Reading the edits to a minibinder for a DUF4397 protein

The target is a bacterial DUF4397 domain-containing protein, and the sequence here may be a single domain of it. The site is a surface of strands and loops that mixes aromatic, aliphatic and acidic side chains. All structures and binding effects are computed; none is measured.

Target sequence: MSAEVSVANTIEITALAGGDESRVIKFTSGTTPAETVQGKPIIGNTAVTLDFGDIAAGSGYLLYLEALVGNVYVKLGVTSGTPVNTDSHLYILEGEGYTIPINPNATAMSGVRLVSDSATGQIKYILIGS

Starting design, a helical binder of 85 residues: SEELLKRLIDKFIERFLAALGGDLDPKEYSVKFQGNREKAFKIFVKVLEEEGIDTSKYDKEIKKTVKKLIQMMIQENAKYVLKNQ

Predicted complex (target, then binder):
Amino acid sequence: MSAEVSVANTIEITALAGGDESRVIKFTSGTTPAETVQGKPIIGNTAVTLDFGDIAAGSGYLLYLEALVGNVYVKLGVTSGTPVNTDSHLYILEGEGYTIPINPNATAMSGVRLVSDSATGQIKYILIGS
Amino acid sequence: SEELLKRLIDKFIERFLAALGGDLDPKEYSVKFQGNREKAFKIFVKVLEEEGIDTSKYDKEIKKTVKKLIQMMIQENAKYVLKNQ
Repeated sequence: MSAEVSVANTIEITALAGGDESRVIKFTSGTTPAETVQGKPIIGNTAVTLDFGDIAAGSGYLLYLEALVGNVYVKLGVTSGTPVNTDSHLYILEGEGYTIPINPNATAMSGVRLVSDSATGQIKYILIGS
Repeated sequence: SEELLKRLIDKFIERFLAALGGDLDPKEYSVKFQGNREKAFKIFVKVLEEEGIDTSKYDKEIKKTVKKLIQMMIQENAKYVLKNQ
């Protein structure tokens, strides 16, 4: 049995005449995971860079982000600046999460900048790398 | 039925993007999509009704689907942005 990471996103249309319609969009990494970094840091009103732990910048290939408290503005592939309404890649509403396959065969992600609209904003993240 | 799902999604995306003004900067997509969920809901209801689907009892289910559609659109945009950095 080989290790793998997979993520499924499902769209269902439940109200259709004659039955439900659904579609599952899967991502399965062909890369064996070597490192996982996760945490639930407090993200305040001043932008911070996500802690990649032992995963070098550019070595991650899957990132999960979830807004636990407050909403969160996110900018991917950067190590500076403040995400704002007109300059952000993700705007994560409280209680929602996003999975980003960041380097299956593409440009490496150098960093992630985060800021919350709440002084006690909190995220959950999982970064998987090699 | 897979053709119906694709047609529903394609119509929704086209009309939702048009309703937001057309020329969105990729760095504004997530904020604009999240800020316009009610407009997205109304558009998807119209798309469903054009295909003969009765929407009158399913507001919660339709809102959940619209949320998922928006989440997918946001995730696809993020992938595009990372590829083009």

Each candidate is compared with the parent, the best design so far. Edits are always in the binder, and the residues they touch belong to the target.

1. What happens with proline in place of Glu2, valine in place of Ile9, arginine in place of Tyr58 and leucine in place of Glu61? The old residues respectively form a salt bridge with target Arg23, graze Ile11, and touch Ala15 and Thr14. Result: The candidate is predicted to bind worse. Arg58 reaches target Leu16, Leu61 meets Ala15 and Leu16, and Ala78 gains Ile100. These contacts may not repay the loss of the salt bridge and of binder Phe44's contact with Ile13.

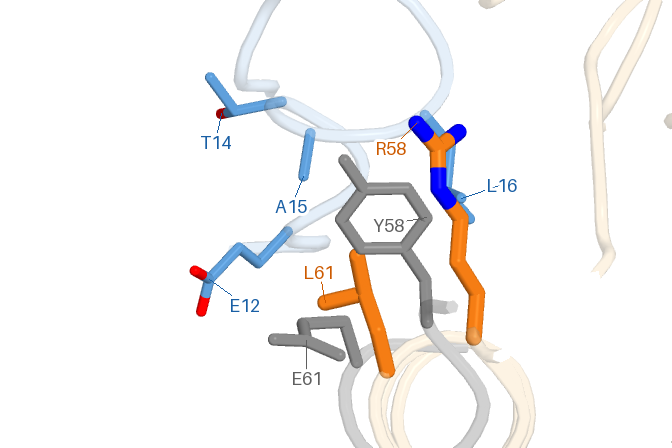
Arginine in place of Tyr58 and leucine in place of Glu61, with old side chains gray, new ones orange, and target Glu12, Thr14, Ala15 and Leu16 blue. Only one of the repeated predictions is pictured each time, with dashes for its possible hydrogen bonds; a bond that most other predictions lack is treated as absent in the text.

2. Lys27 pairs with target Asp87, Phe44 touches Ile13, Ile74 rests on Tyr98, and Leu82 meets Leu76 and Ile102. How does the binder fare with arginine in place of both Lys27 and Ile74, tyrosine in place of Phe44 and valine in place of Leu82? Result: The calculation strongly disfavors it and finds no reliable pose. Adding charge at 74 and shortening 82 could both erode hydrophobic packing.

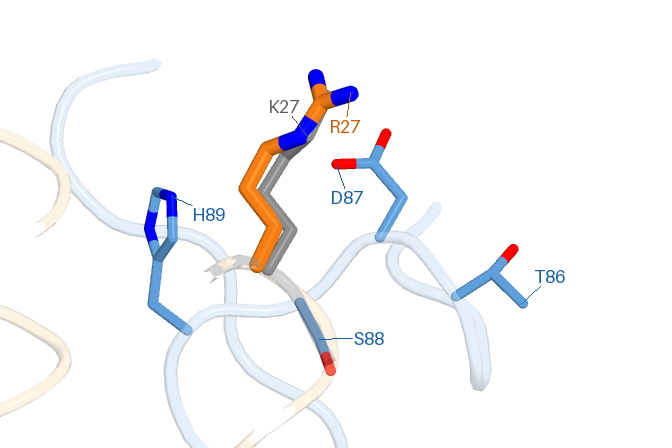
Arginine in place of Lys27, overlaid on the parent's pose near target Asp87 and Ser88.

3. What follows from tyrosine in place of Glu28, which touches target Thr86, and phenylalanine in place of Gln34? That glutamine, in helix 2, lies against target Tyr91 and Leu93 and hydrogen-bonds to Glu96, Tyr98 and the Tyr91 backbone. Result: A large predicted loss, with the binder's placement uncertain. A phenyl ring cannot make those hydrogen bonds, a plausible cause, though Tyr28 may contribute.

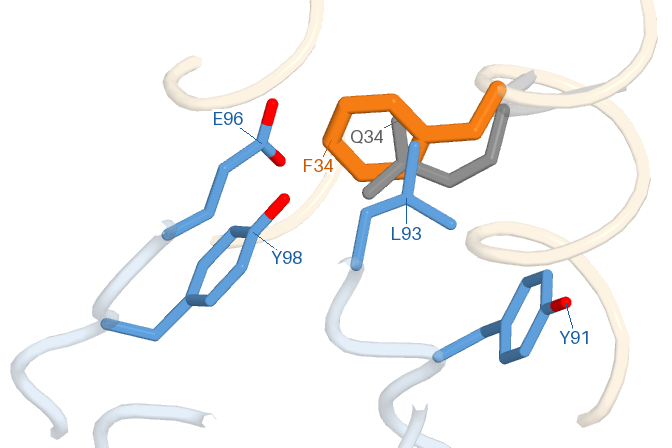
Phenylalanine in place of Gln34, overlaid on the parent's pose among target Tyr91, Leu93, Glu96 and Tyr98.

4. What about asparagine in place of Gln34, serine in place of Thr65 and glutamine in place of Lys68? Gln34 has the contacts just described, Thr65 bonds to the backbone of target Glu12, and Lys68 brushes Thr10 and Ile11. Result: The set is predicted to weaken binding. Asn34 keeps glutamine's partners except Glu96, Ser65 retains its bond, and Gln68 rests on Ile11 while bonding to the Thr10 and Glu12 backbones. These contacts do not clearly explain the loss.

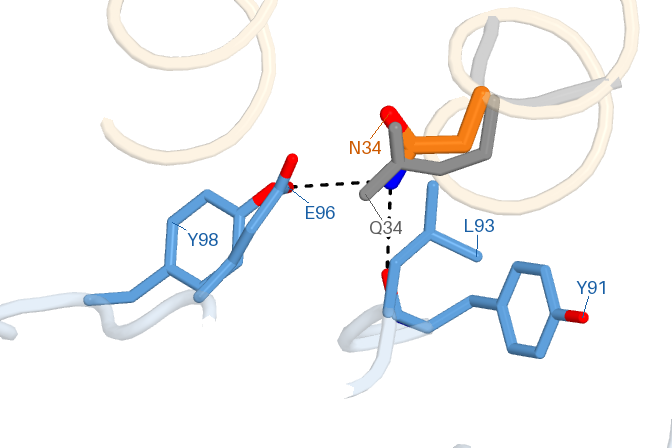
Asparagine in place of Gln34, beside target Tyr91, Leu93, Glu96 and Tyr98.

5. Leu5 touches target Ile13, Lys68 skims Thr10 and Ile11, and Ile74 and Gln75 lie against Tyr98, with Gln75 also bonding to the Thr99 backbone. What comes of methionine in place of Leu5 and Gln75, and arginine in place of Lys68 and Ile74? Result: This is computed to be highly unfavorable, and no dependable complex emerges. Methionine cannot replace the amide's backbone bond, and arginine may fit poorly at 74.

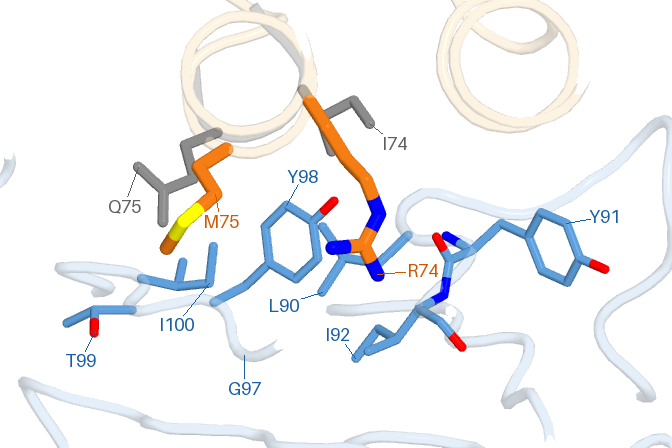
Methionine in place of Gln75 and arginine in place of Ile74, overlaid on the parent's pose near target Tyr98 and Thr99.

6. How does a candidate fare with alanine in place of Val31, lysine in place of Leu48 and Gln75, and glutamine in place of Asp54? Val31 nestles against target Tyr73, Asn85 and Tyr91, Gln75 engages Tyr98 and Thr99, and Leu48 and Asp54 just reach Ile13 and Ala15. Result: It is predicted to bind much worse, with no trustworthy pose. Alanine may underfill the space by the tyrosines, and Lys48 may disturb the binder's own packing.

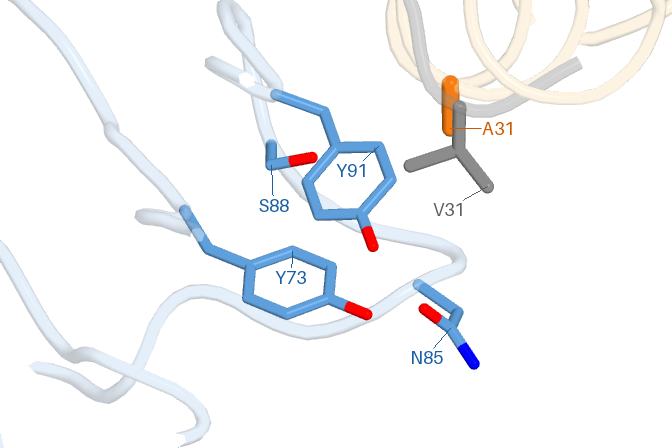
Alanine in place of Val31, overlaid on the parent's pose by target Tyr73, Asn85 and Tyr91.

7. Ser30 touches target Leu90 and, like Gln34, bonds to the Tyr91 backbone; Thr65 bonds to the Glu12 backbone, and Lys67 pairs with Glu96. What is the effect of glutamine in place of Ser30 and Lys67, histidine in place of Gln34 and valine in place of Thr65? Result: The edits are predicted to weaken binding greatly, leaving the pose unresolved. They remove a hydroxyl at 65 and a charge at 67, and the larger residues at 30 and 34 may crowd the target strand.

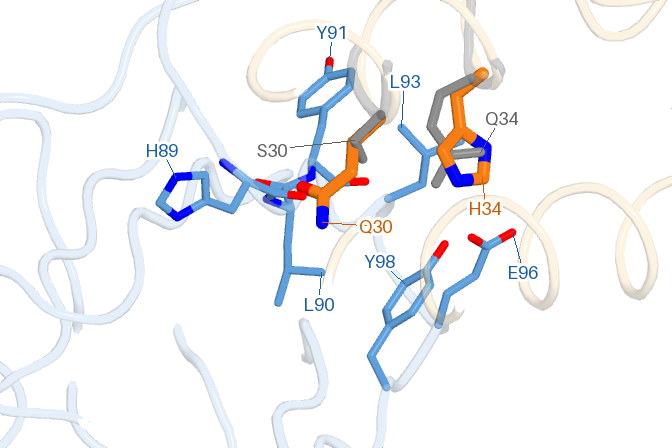
Histidine in place of Gln34 and glutamine in place of Ser30, overlaid on the parent's pose along target Leu90, Tyr91 and Leu93.

8. What happens with isoleucine in place of Leu8, alanine in place of Ser30, and arginine in place of Gln34 and Lys79? Leu8 grazes target Ile13 and Leu16, Ser30 and Gln34 bond to the Tyr91 backbone, and Lys79 touches Pro101. Result: A steep predicted loss, without a credible docked structure. Alanine lacks serine's hydroxyl and arginine is much longer than glutamine, so both backbone bonds are probably at risk.

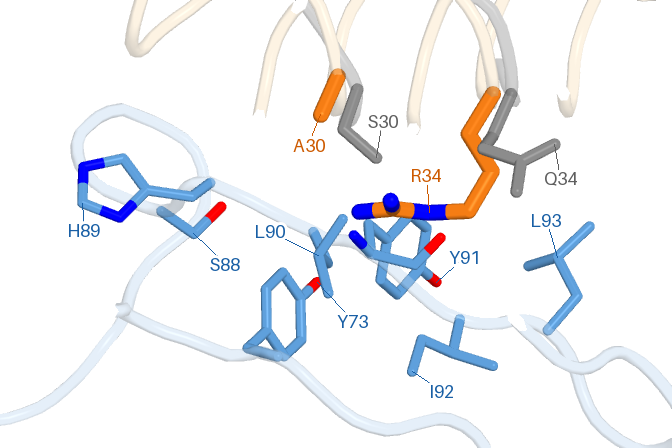
Arginine in place of Gln34 and alanine in place of Ser30, overlaid on the parent's pose near target Leu90, Tyr91 and Leu93.

9. Leu5 rests on target Ile13, Lys64 has no steady partner, and Thr65 bonds to the Glu12 backbone. What do asparagine in place of Leu5, glutamate in place of Lys64 and serine in place of Thr65 do? Result: The combination is strongly disfavored by the calculation, and no pose is convincing. Glu64 might repel target Glu12, but no edit is tested alone.

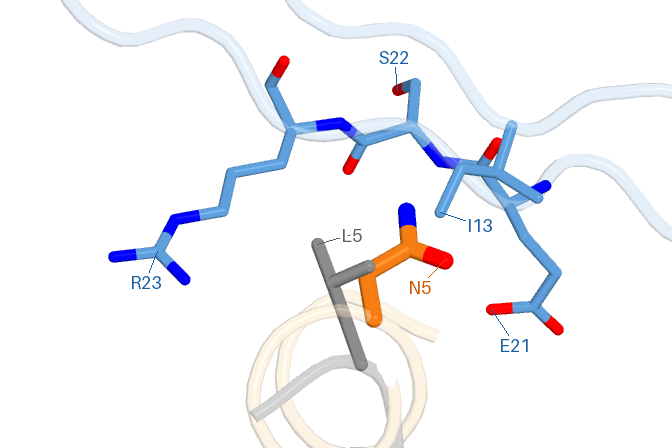
Asparagine in place of Leu5, with target Ile13, Glu21 and Arg23.

10. What comes of isoleucine in place of Pro26, alanine in place of Phe44 and tyrosine in place of Gln85? Pro26 has no lasting target contact, Phe44 touches target Ile13, and Gln85 bonds to the Leu76 backbone. Result: The candidate is predicted to bind far worse and cannot be placed reliably. Losing a loop proline and a large helix 3 side chain may unsettle the binder's fold.

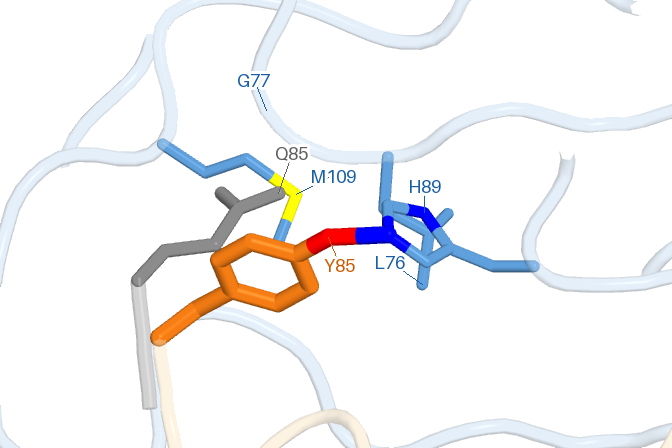
Tyrosine in place of binder Gln85, near target Leu76, His89 and Met109.

11. Glu28 touches target Thr86, Thr65 bonds to the Glu12 backbone, Lys67 pairs with Glu96, and Ile74 lies on Tyr98. What about glutamine in place of Glu28 and Lys67, valine in place of Thr65 and leucine in place of Ile74? Result: These are computed to be very unfavorable, with the pose in doubt. As in candidate 7, the hydroxyl at 65 and the charge at 67 vanish together, a possible shared cause.

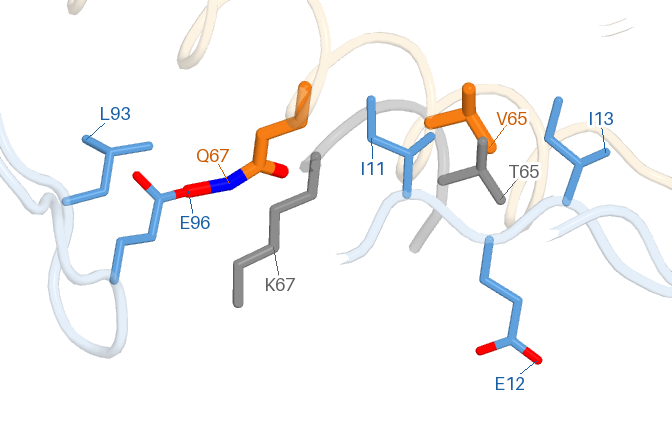
Valine in place of Thr65 and glutamine in place of Lys67, with target Glu12, Leu93 and Glu96.

12. How does the binder respond to alanine in place of Leu5, asparagine in place of Asp54 and threonine in place of Glu61? The old residues respectively touch target Ile13, skim Ala15 and meet Thr14. Result: A predicted loss. Ala5 only brushes target Glu21, Asn54 grazes Leu16, and Thr61 stays on Thr14. These modest shifts leave the cause unclear.

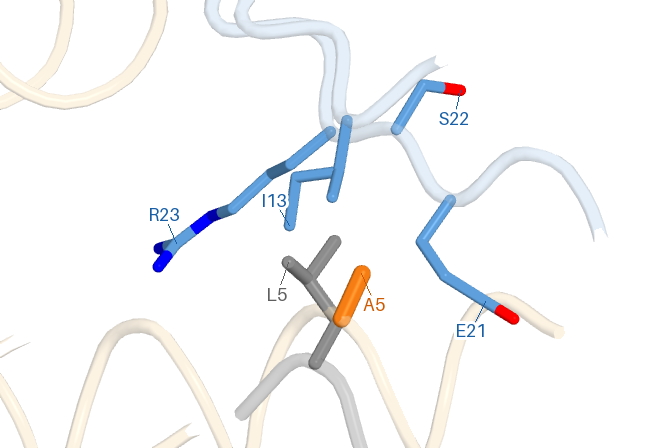
Alanine in place of Leu5, near target Ile13, Glu21 and Arg23.

13. Leu5 touches target Ile13, Arg37 forms a salt bridge with Glu96, and Asn77 has no steady partner. What follows from lysine in place of Leu5, glutamine in place of Arg37 and aspartate in place of Asn77? Result: The edits are predicted to weaken binding sharply, and no pose stands out. Neutral glutamine cannot preserve the salt bridge, which may be part of the reason.

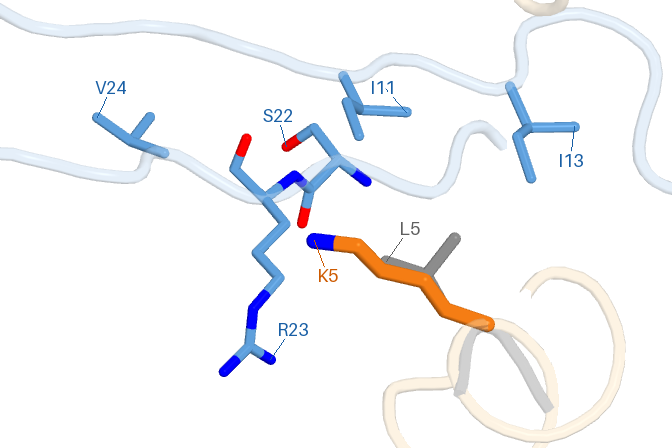
Lysine in place of Leu5, overlaid on the parent's pose near target Ile13 and Arg23.

14. What happens with leucine in place of Phe33, asparagine in place of Gln34 and glutamine in place of Lys68? Phe33 has no steady target contact, Gln34 engages target Tyr91, Leu93, Glu96 and Tyr98, and Lys68 brushes Thr10 and Ile11. Result: The candidate is predicted to bind better and becomes the parent, with all three edits. Asn34 touches target Leu93 and bonds to Tyr98 and the Tyr91 backbone. Gln68 meets Ile11 and bonds to the Glu12 backbone, and binder Lys64 gains a salt bridge with Glu12. Unlike candidate 4, this one keeps Thr65 and has Leu33, which stays off the target but might reseat helix 2.

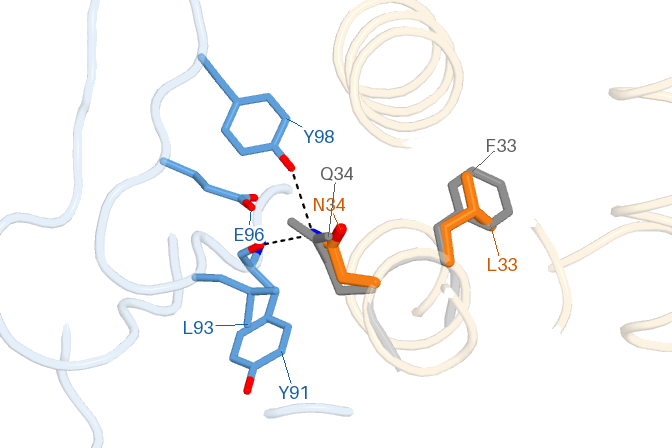
Asparagine in place of Gln34 and leucine in place of Phe33, with target Tyr91, Leu93, Glu96 and Tyr98.

15. Ile53 rests on target Leu16, while Ala78 in this parent only grazes Leu76, Leu90 and Ile100. What is the effect of valine in place of both Ile53 and Ala78? Result: The pair is favored by the calculation and carried forward. Val53 keeps its contact, Val78 settles against target Leu90, and binder Arg37 gains Leu93. Valine's extra methyl groups at 78 probably fill a hydrophobic gap, although the two edits are not separated.

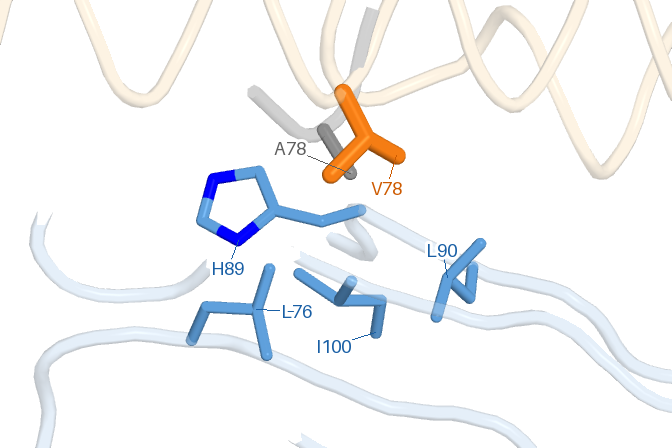
Valine in place of Ala78, among target Leu76, His89, Leu90 and Ile100.

16. What comes of asparagine in place of Leu5, glutamate in place of Lys46, serine in place of Thr65 and valine in place of Ile70? Leu5 and Thr65 touch target Ile13, Thr65 also contacts Glu12 and bonds to its backbone, and the other two have no steady target partner. Result: A predicted gain, and all four edits pass to the new parent. Asn5, Glu46 and Val70 hold no lasting contact, Ser65 just brushes target Glu12, and binder Lys83 loses a backbone hydrogen bond with Asn105. The contacts do not explain the gain. Asn5 and Ser65 also appear in candidate 9, so their effect seems to depend on context.

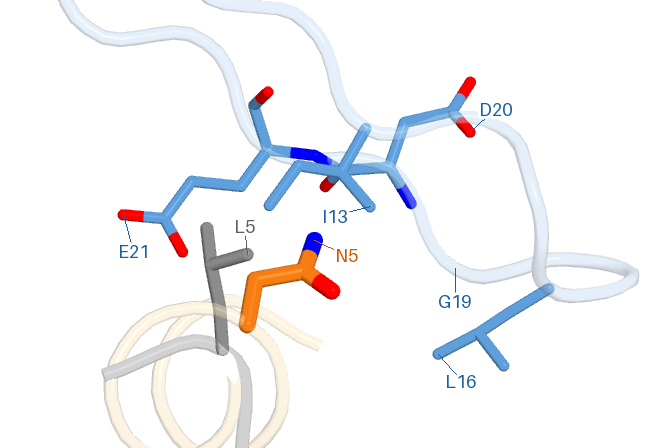
Asparagine in place of Leu5, with target Ile13, Leu16 and Glu21.

17. Lys64 now skims target Glu12, Ile74 lies on Tyr98, Val78 meets Leu90, and Gln85 brushes Leu76, His89 and Thr107. What about tyrosine in place of Lys64, leucine in place of Ile74, threonine in place of Val78 and asparagine in place of Gln85? Result: The set is computed to be strongly unfavorable, yielding no reliable complex. Threonine resembles valine in shape, but its hydroxyl may suit the hydrophobic patch poorly. Leucine at 74 could also alter the fit.

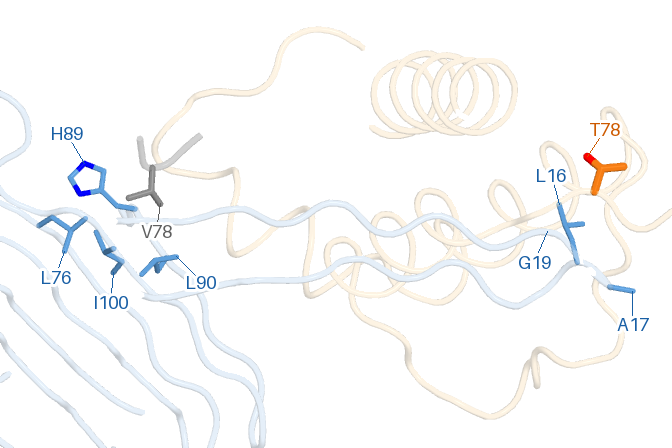
Threonine in place of Val78, overlaid on the parent's pose by target Leu76, Leu90 and Ile100.

18. How does the binder fare with histidine in place of Lys6, glutamine in place of Lys27, leucine in place of Val81 and arginine in place of Leu82? Lys6 has no steady partner, Lys27 touches target Asp87 and bonds backbone to backbone with Ser88, Val81 meets His89, and Leu82 rests on Leu76. Result: It is predicted to bind much worse, with an uncertain pose. Arg82 would bring charge to a hydrophobic contact, and Gln27 removes a positive charge beside Asp87; either may matter.

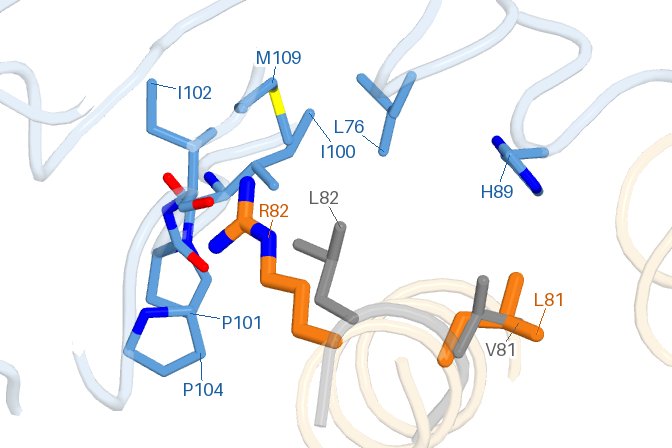
Arginine in place of Leu82 and leucine in place of Val81, overlaid on the parent's pose near target Leu76, His89 and Ile102.

The best design is candidate 16, which accumulates the edits of candidates 14, 15 and 16. It is predicted to bind far better than the starting design, and its interface is modelled with confidence.

Final sequence: SEELNKRLIDKFIERFLAALGGDLDPKEYSVKLNGNREKAFKIFVEVLEEEGVDTSKYDKEIKKSVKQLVQMMIQENVKYVLKNQ

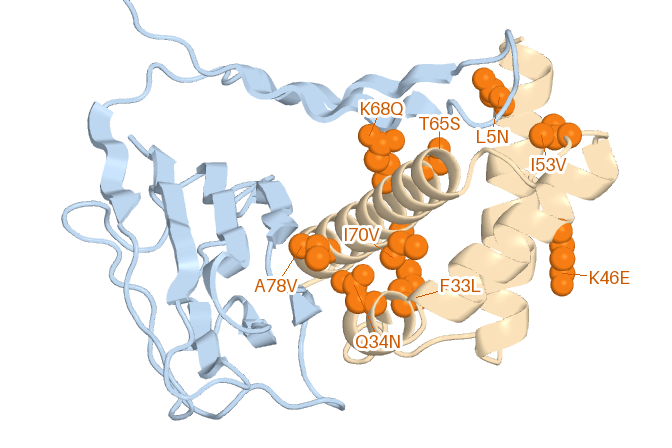
The whole final complex, with the target pale blue, the binder pale orange and side chains that differ from the start as orange spheres.

The predictions favor an interface carried by binder helices 2 and 4, helped by the loop at Lys27 and Glu28 and by Arg37. Along target Leu90 and Tyr91, they favor a small hydroxyl at binder position 30, valine at 31 and an amide at 34, with positions 30 and 34 bonding to the target backbone. Along helix 4, they favor Ile74 flanked by Gln71 and Gln75 against target Tyr98, with Gln75 bonding to the Thr99 backbone. Aliphatic side chains at 78, 81 and 82 cover target Leu90, His89 and Leu76. Positive residues at 37 and 67 face target Glu96, and one at 27 lies by Asp87. The contact between binder Leu5 and target Ile13 appears dispensable.

The calculation disfavors candidates with rings or arginine at 34, replacements for Ser30, Ile74 or Gln75, polar side chains at 78 or 82, or neutral ones at 27, 37 or 67. Each such edit comes with others, so these are patterns to avoid, with no single cause established.